An arginine stands out in this binding site, its charged side chain lying beside a phenylalanine and a tyrosine on a largely helical surface. The target is the HTH La-type RNA-binding domain-containing protein from Aphanomyces astaci, possibly just one domain of it.

Target sequence: MCVLCVCSEFYFSDANLQRDLFLRNRMDAQGFVYLNVVLNFNRVKAITQFQKMAVDLPSLIRALEQAPRLTVQCKRLASGAIDPEFARLAKIRPATDWAAWVPSNPLPSNHPFELHANMAQLRRSCSASGFAQTA

Starting minibinder, 71 residues: QQQQEEQSAAEFPPRDLIRMIIFAITQYAKKFKKAKGNAKKFKKILKRMIKSVSSLLKQLIKELKRKKKQQ

This is the structural model for those sequences.
Amino acid sequence: MCVLCVCSEFYFSDANLQRDLFLRNRMDAQGFVYLNVVLNFNRVKAITQFQKMAVDLPSLIRALEQAPRLTVQCKRLASGAIDPEFARLAKIRPATDWAAWVPSNPLPSNHPFELHANMAQLRRSCSASGFAQTA
Amino acid sequence: QQQQEEQSAAEFPPRDLIRMIIFAITQYAKKFKKAKGNAKKFKKILKRMIKSVSSLLKQLIKELKRKKKQQ
């Protein structure tokens, strides 16, 4: 458990979701909200700025997975480890009864990595091949 | 989406602020153990802890004073 877990469990509690239209309007059809939406709240930024240097996104995601009132969705490598290139696209939702909060016009689940997958492949065209022959 | 213009207006209850302070102190206690024997690192970690915890404490004290005035 961490400070972000306390913040996130409050935001996604029934008590908050009853009145927090901004957060509900950020849900997709499966009730998920991007973690970055929560991280960009001013109150959360104020709290995490004091801890920002010691915490990276994969570590935050692993901590959030320990929060019993939340479900976390993130891209994983074949090994099961969190994919660090896509950690910023992680999403969270209430663990139970999430469907009741989904707005009538939920956000689409557009994942930019589907649009940028070919660009990531092109990075391997650099001149990094063949360094090793001098020694 | 214009996230800097809109965001959740939710305010944390005092119980959640207390929990956050406890978790923050626990994390800094771990950092102090890693700085064992290094006075410069210890002072740096201490300054960061005081800044982080005092910000949370100010908010908590403000909320508790508000409750006292209404009684």

All structures here are predicted, and the binding outcomes are computed from them rather than measured.

At the start, the binder's loop after helix 1 crosses target Phe10, Tyr11 and Arg43. Helix 2 covers the target's N-terminus, and helix 3 reaches target Ile47 and Phe50. Each design mutates the baseline, the best binder so far. Residues belong to the binder unless marked as the target's.

## Design 1

With Q7I, P13H and R19E, predicted affinity sinks far below the baseline. No reliable pose emerges. Isoleucine cannot reproduce Gln7's side-chain hydrogen bonds to target Asn42, one possible cause.

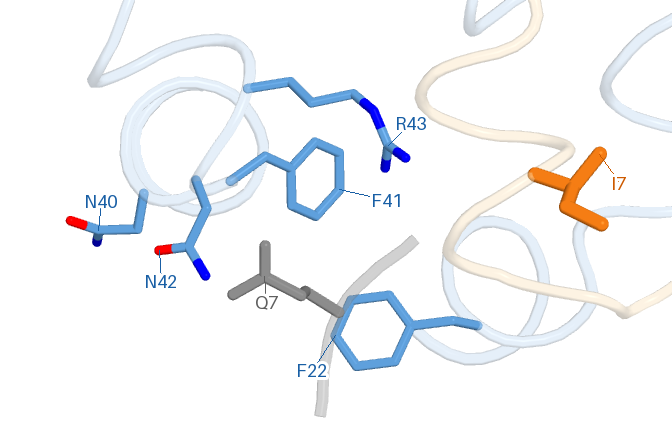
Q7I overlaid on the earlier pose, with the old side chain gray, the new one orange, and target residues including Phe41 and Asn42 blue. Each close-up shows one of several predicted models, with close polar atoms joined by dashes; some don't hold up in repeat predictions, and the text doesn't count them.

## Design 2

Computed scoring places A10Y with Y28D far below the baseline. The binder's placement becomes uncertain. Ala10 lies against target Phe10 and Tyr11, where tyrosine may be too bulky.

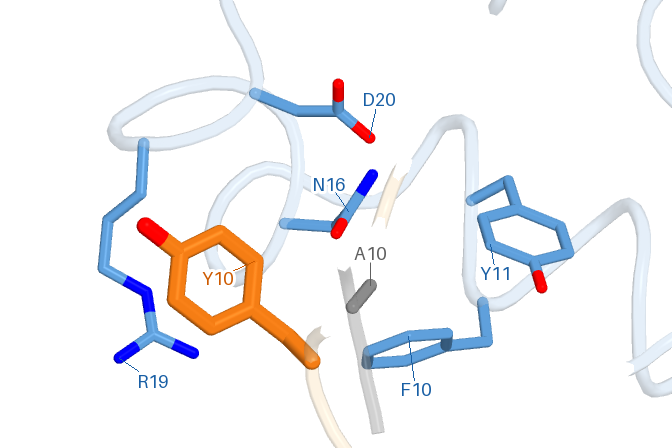
A10Y beside target Phe10, Tyr11 and Asn16.

## Design 3

K51R and S52M are predicted to strengthen binding. Both helix 3 positions previously only graze target Phe50. Now Arg51 rests on it and Met52 reaches target Ile47, plausibly covering more hydrophobic surface. Gln59 also gains a hydrogen bond to the backbone of target Arg43. Both mutations carry forward.

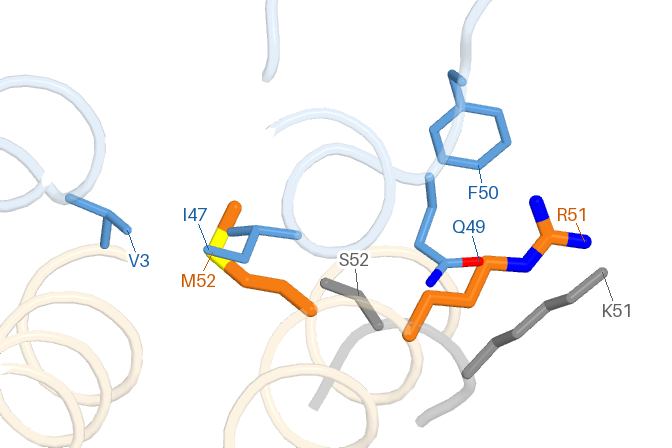
S52M and K51R near target Ile47 and Phe50.

## Design 4

In modelled binding, the S8M, F12E, Q59E variant badly underperforms the baseline. It finds no convincing pose. F12E puts a charge where a ring nestles among target Cys7, Phe10, Tyr11 and Arg43, probably a costly exchange.

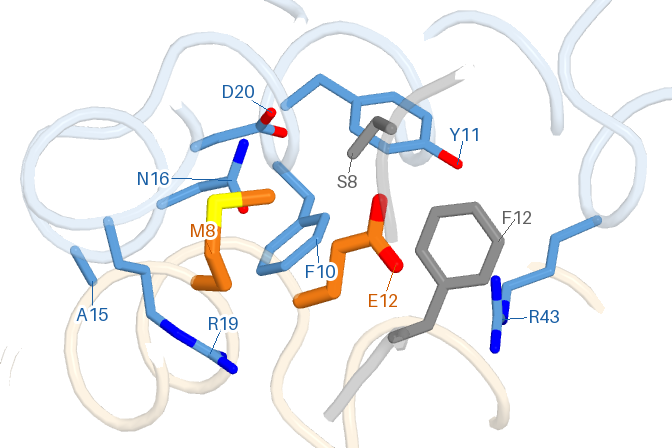
F12E and S8M overlaid on the earlier pose, near target Phe10, Tyr11 and Arg43.

## Design 5

For Q7Y, A9D and M20W, the prediction is much weaker binding. The pose is unresolved. Met20 fits against target Val3, Val6 and Cys7, and a rigid indole may crowd that patch.

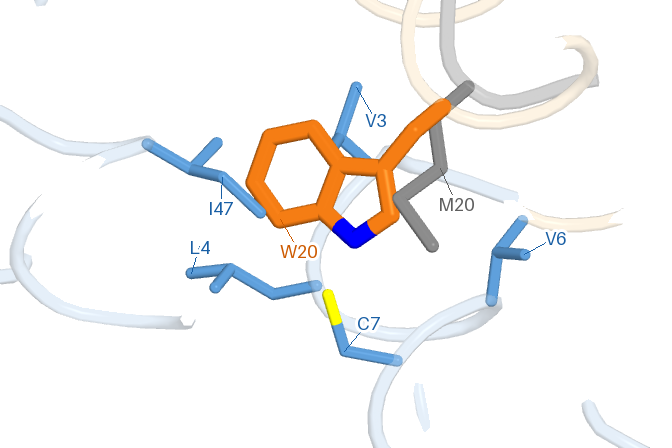
M20W superposed on the earlier pose, with target Val3, Val6 and Cys7.

## Design 6

With A9G, E11P and Q27N, expected affinity rises above the baseline. Pro11 keeps contact with target Arg43 but gives up Glu11's salt bridge. The loop backbone gains hydrogen bonds: Gln7 to target Asn42, Ser8 and Gly9 to target Arg43, and Ala10 to target Tyr11. Glycine's freedom and proline's rigidity may together favor this shape. Position 27 makes no steady contact before or after. All three mutations are kept.

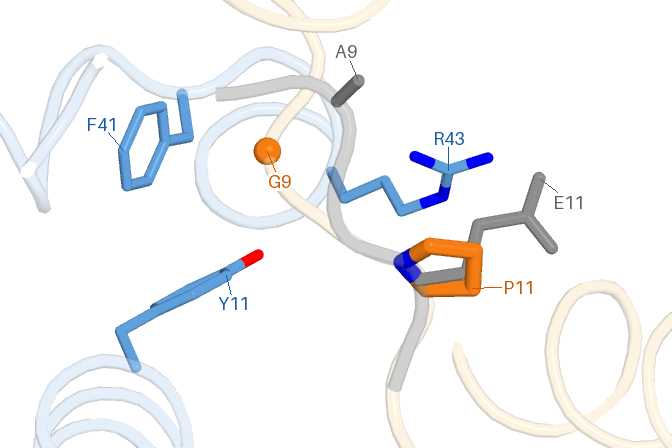
E11P and A9G beside target Tyr11 and Arg43.

## Design 7

Q7M, F23R and Q59H score below the baseline in predicted binding. Met7 picks up target Phe22, and Arg23 hydrogen-bonds to the backbone of target Met1. However, position 59 lets go of target Arg43 and Met52 leaves target Ile47, losses that may outweigh the gains.

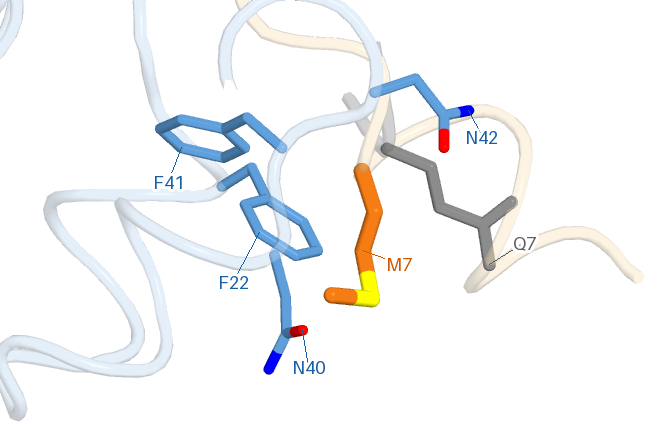
Q7M near target Phe22 and Asn42.

## Design 8

A10V, P11V and L56F are predicted to weaken binding sharply. No dependable pose remains to explain why. Two branched valines could distort the loop where it meets target Tyr11 and Arg43.

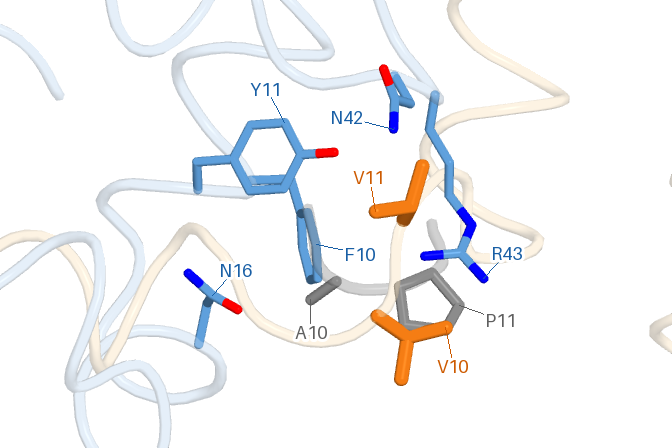
A10V and P11V overlaid on the earlier pose, by target Phe10, Tyr11 and Arg43.

## Design 9

Modelled binding of the E6D, F12T, Y28F variant trails far behind the baseline. Its placement is uncertain, but threonine is probably too small to fill Phe12's space beside target Phe10 and Tyr11.

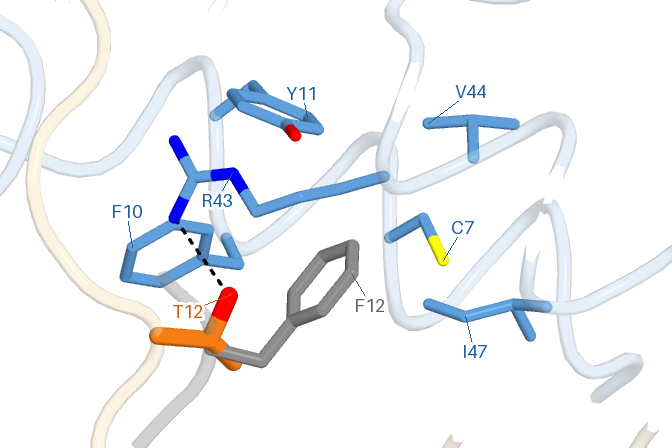
F12T among target Cys7, Phe10, Tyr11 and Arg43.

## Design 10

For E6L, F12Y and Q59K, the computed call is greatly weakened binding. The complex has no trustworthy pose. Tyr12 adds a hydroxyl at a largely hydrophobic contact, and Lys59 brings positive charge near target Arg43; either could hurt.

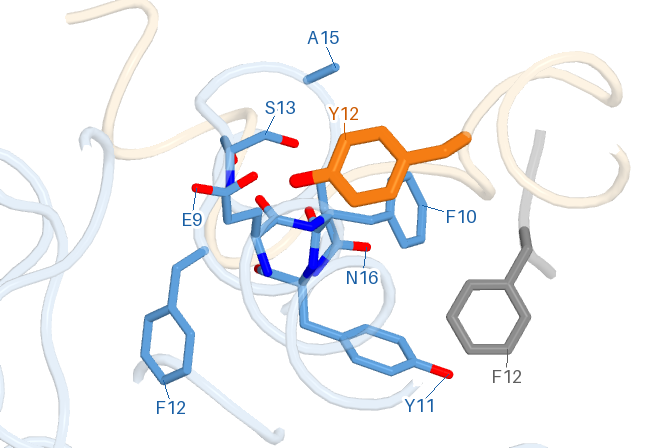
F12Y superposed on the earlier pose, near target Phe10 and Tyr11.

## Design 11

With F23W, K31E and L56F, predicted affinity drops below the baseline. Position 23 trades target Met1 and Val6 for target Cys2, Val3 and Gln51, while Phe56 stays on target Ile47. Gln59 loses target Arg43, suggesting that the larger rings shift the helices.

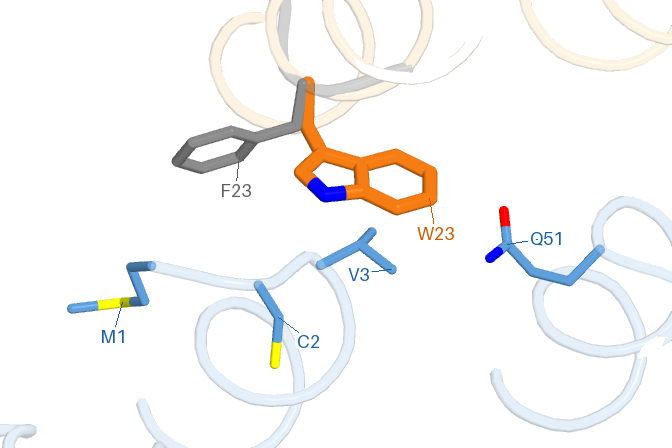
F23W near target Cys2, Val3 and Gln51, with the old binder overlaid on the new pose.

## Design 12

Computed scoring puts S8L, F23V and S55A above the baseline. Leu8 lies against target Asn42 and Arg43, with backbone hydrogen bonds to both. Val23 leaves target Val6 and sits against target Met1, Cys2 and Val3; its smaller size may be what lets Asn27 bond to the backbone of target Met1. Arg48 gains target Met53, while Ala55 forfeits a hydrogen bond to target Ala46. This becomes the baseline.

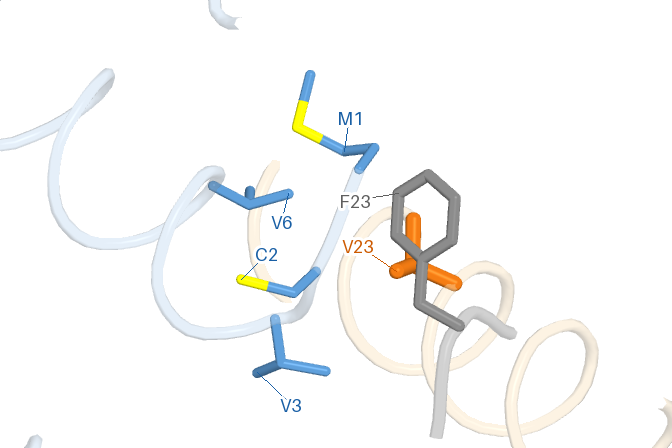
F23V beside target Met1, Cys2 and Val3.

## Design 13

Q2I, A10Q and L56H are predicted to weaken binding greatly. Position 2 stays off the interface. Gln10 extends to target Asn16 and Asp20 but stops packing against target Tyr11. The more polar His56 only brushes target Ile47, probably sacrificing Leu56's hydrophobic contribution.

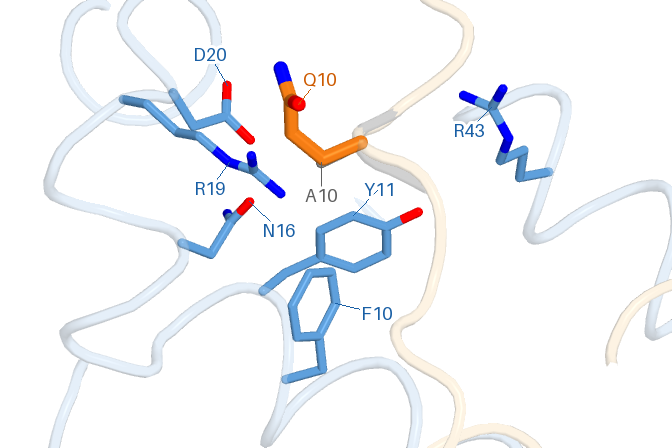
A10Q with target Phe10, Asn16 and Asp20.

## Design 14

The Q7N, A10V, Q59N variant falls far short of the baseline in modelled binding. Asn7 loses the backbone bond to target Asn42, Val10 loses target Tyr11, and the shorter Asn59 no longer reaches target Arg43. Any of these could contribute.

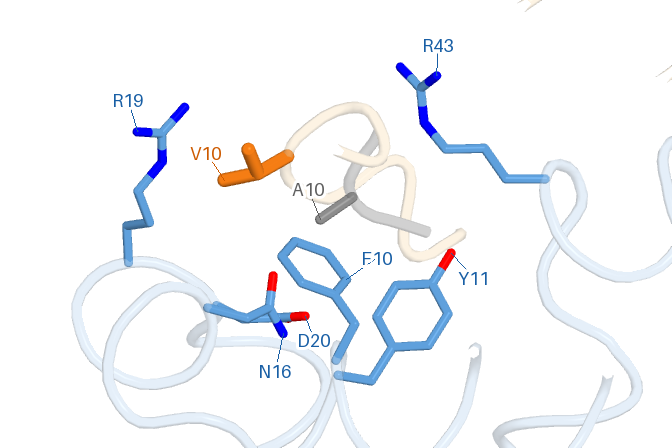
A10V near target Phe10, Tyr11 and Arg19.

## Design 15

For A10T and R19L, predicted binding is about unchanged. Thr10 keeps alanine's contacts and adds hydrogen bonds to target Asn16 and Asp20, which valine's similarly sized side chain cannot make. Leu19 stays on target Val6 but loses the salt bridge to target Glu9. Gains and losses may cancel, and neither mutation is kept.

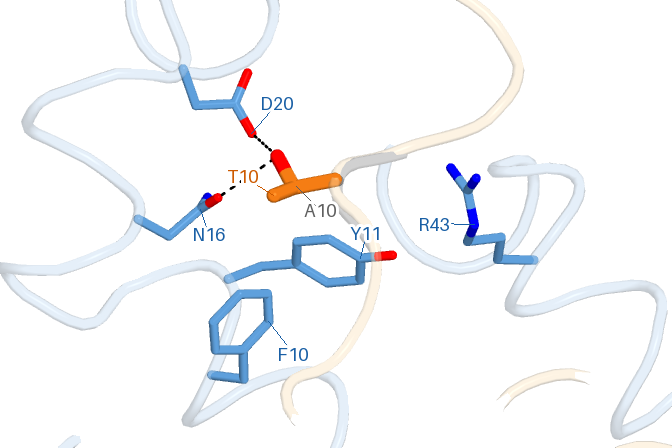
A10T beside target Tyr11, Asn16 and Asp20.

## Design 16

With Q7N, N27V and M52N, expected affinity falls below the baseline. Asn7 retains the backbone bond to target Asn42 this time. Val27 cannot make Asn27's hydrogen bond to target Met1, and Asn52 gives up methionine's packing against target Val3 and Ile47, both plausible costs.

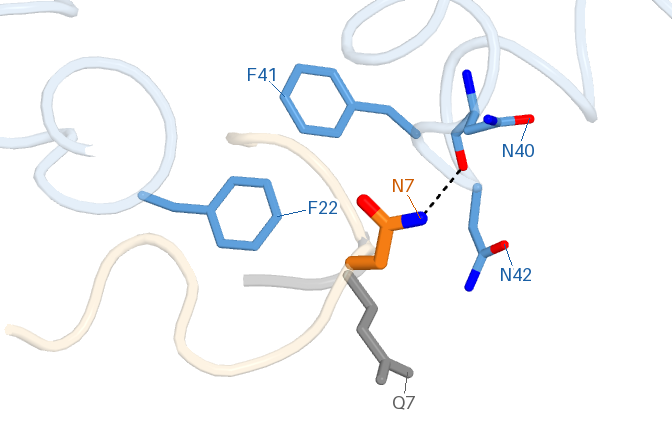
Q7N near target Asn40, Phe41 and Asn42.

## Design 17

Q7R, F12V and M20L rank below the baseline in computed binding. Arg7 and Leu20 preserve their predecessors' contacts. Val12 holds only target Phe10, losing target Cys7, Tyr11 and Arg43, so the missing ring is the likeliest cause.

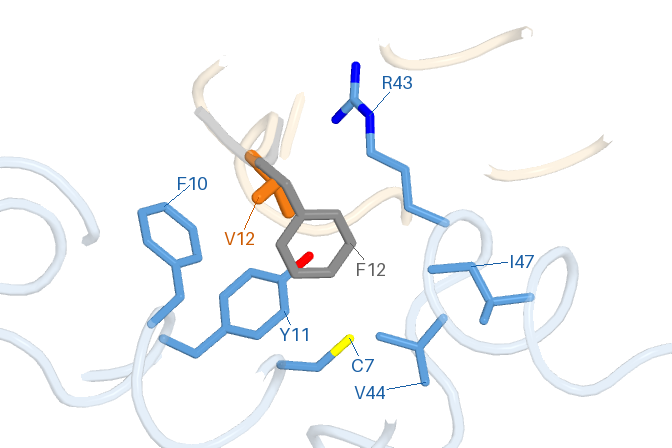
F12V among target Cys7, Phe10 and Tyr11.

## Design 18

F12Y, D16S and A24S are predicted to weaken binding severely. Tyr12 keeps the ring's contacts and adds a hydrogen bond to target Tyr11, while positions 16 and 24 remain peripheral. Leu8, Ala10 and Arg48 lose some packing, but the contacts do not clearly explain so large a drop.

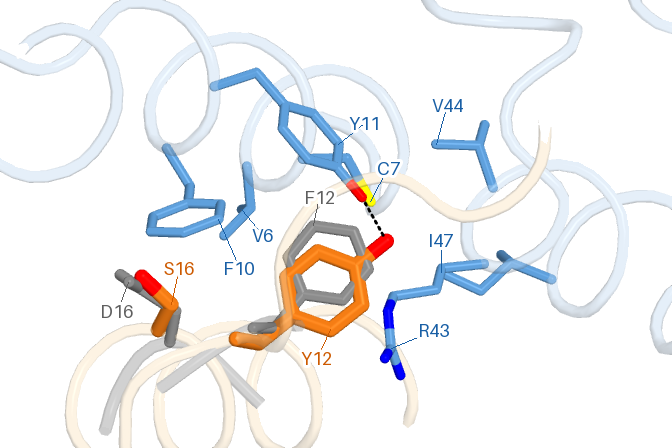
F12Y and D16S with target Val6, Phe10 and Tyr11.

## Design 19

Modelled binding of R19Y with L56F lags far behind the baseline. Tyr19 keeps target Val6 but loses the salt bridge, as Leu19 does in a design with no net penalty. Phe56 touches target Val3 as well as Ile47, and its bulk may be why Met20 slips off target Cys7 and Arg48 off target Met53.

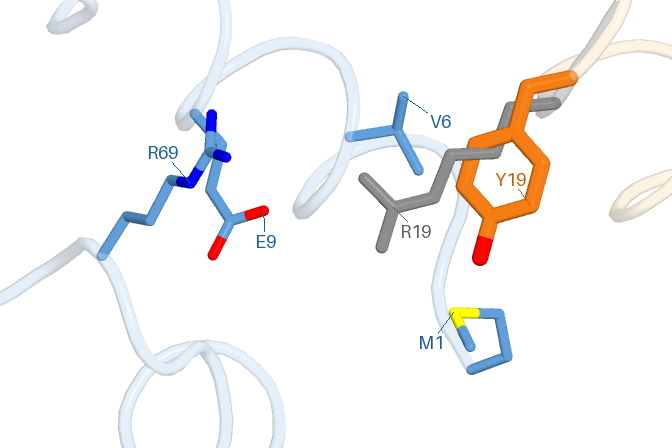
R19Y beside target Val6 and Glu9.

## What the predictions favor

Design 12 is the best overall, carrying S8L, A9G, E11P, F23V, Q27N, K51R, S52M and S55A. Its predicted binding is far better than the starting design's, and its interface is modelled with confidence.

Final sequence: QQQQEEQLGAPFPPRDLIRMIIVAITNYAKKFKKAKGNAKKFKKILKRMIRMVSALLKQLIKELKRKKKQQ

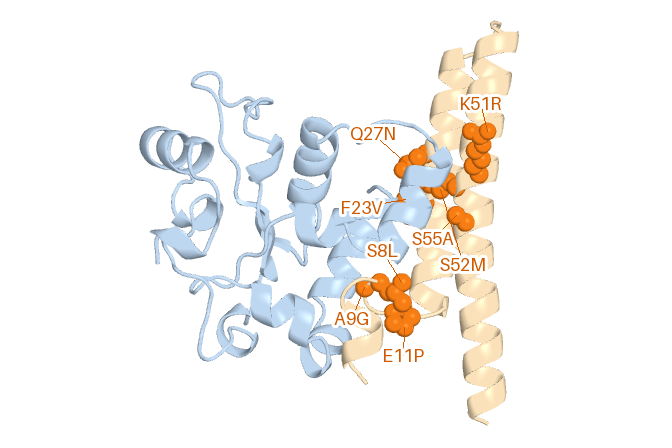
The final complex, with the target pale blue, the binder pale orange, and side chains that differ from the start as orange spheres.

Because mutations come in groups, preferences at single positions are inferences. The predictions favor a loop whose backbone, at positions 7 to 10, hydrogen-bonds to target Asn42, Arg43 and Tyr11, as it does with Gln7, Leu8, Gly9 and Pro11. Position 10 suits alanine and appears to tolerate threonine. Position 12 favors phenylalanine, set among target Cys7, Phe10, Tyr11 and Arg43; every design replacing it fares worse, even with tyrosine.

On the helices, the models favor nonaromatic hydrophobic side chains: Met20 and Val23 over the target's N-terminus, and Met52 and Leu56 on target Ile47. Asn27 and Gln59 add amides that reach the target's backbone. They disfavor designs with large rings at 10, 20, 23 or 56, valine or glutamine at 10, polar residues at 52 or 56, or replacements for Gln7 or Gln59.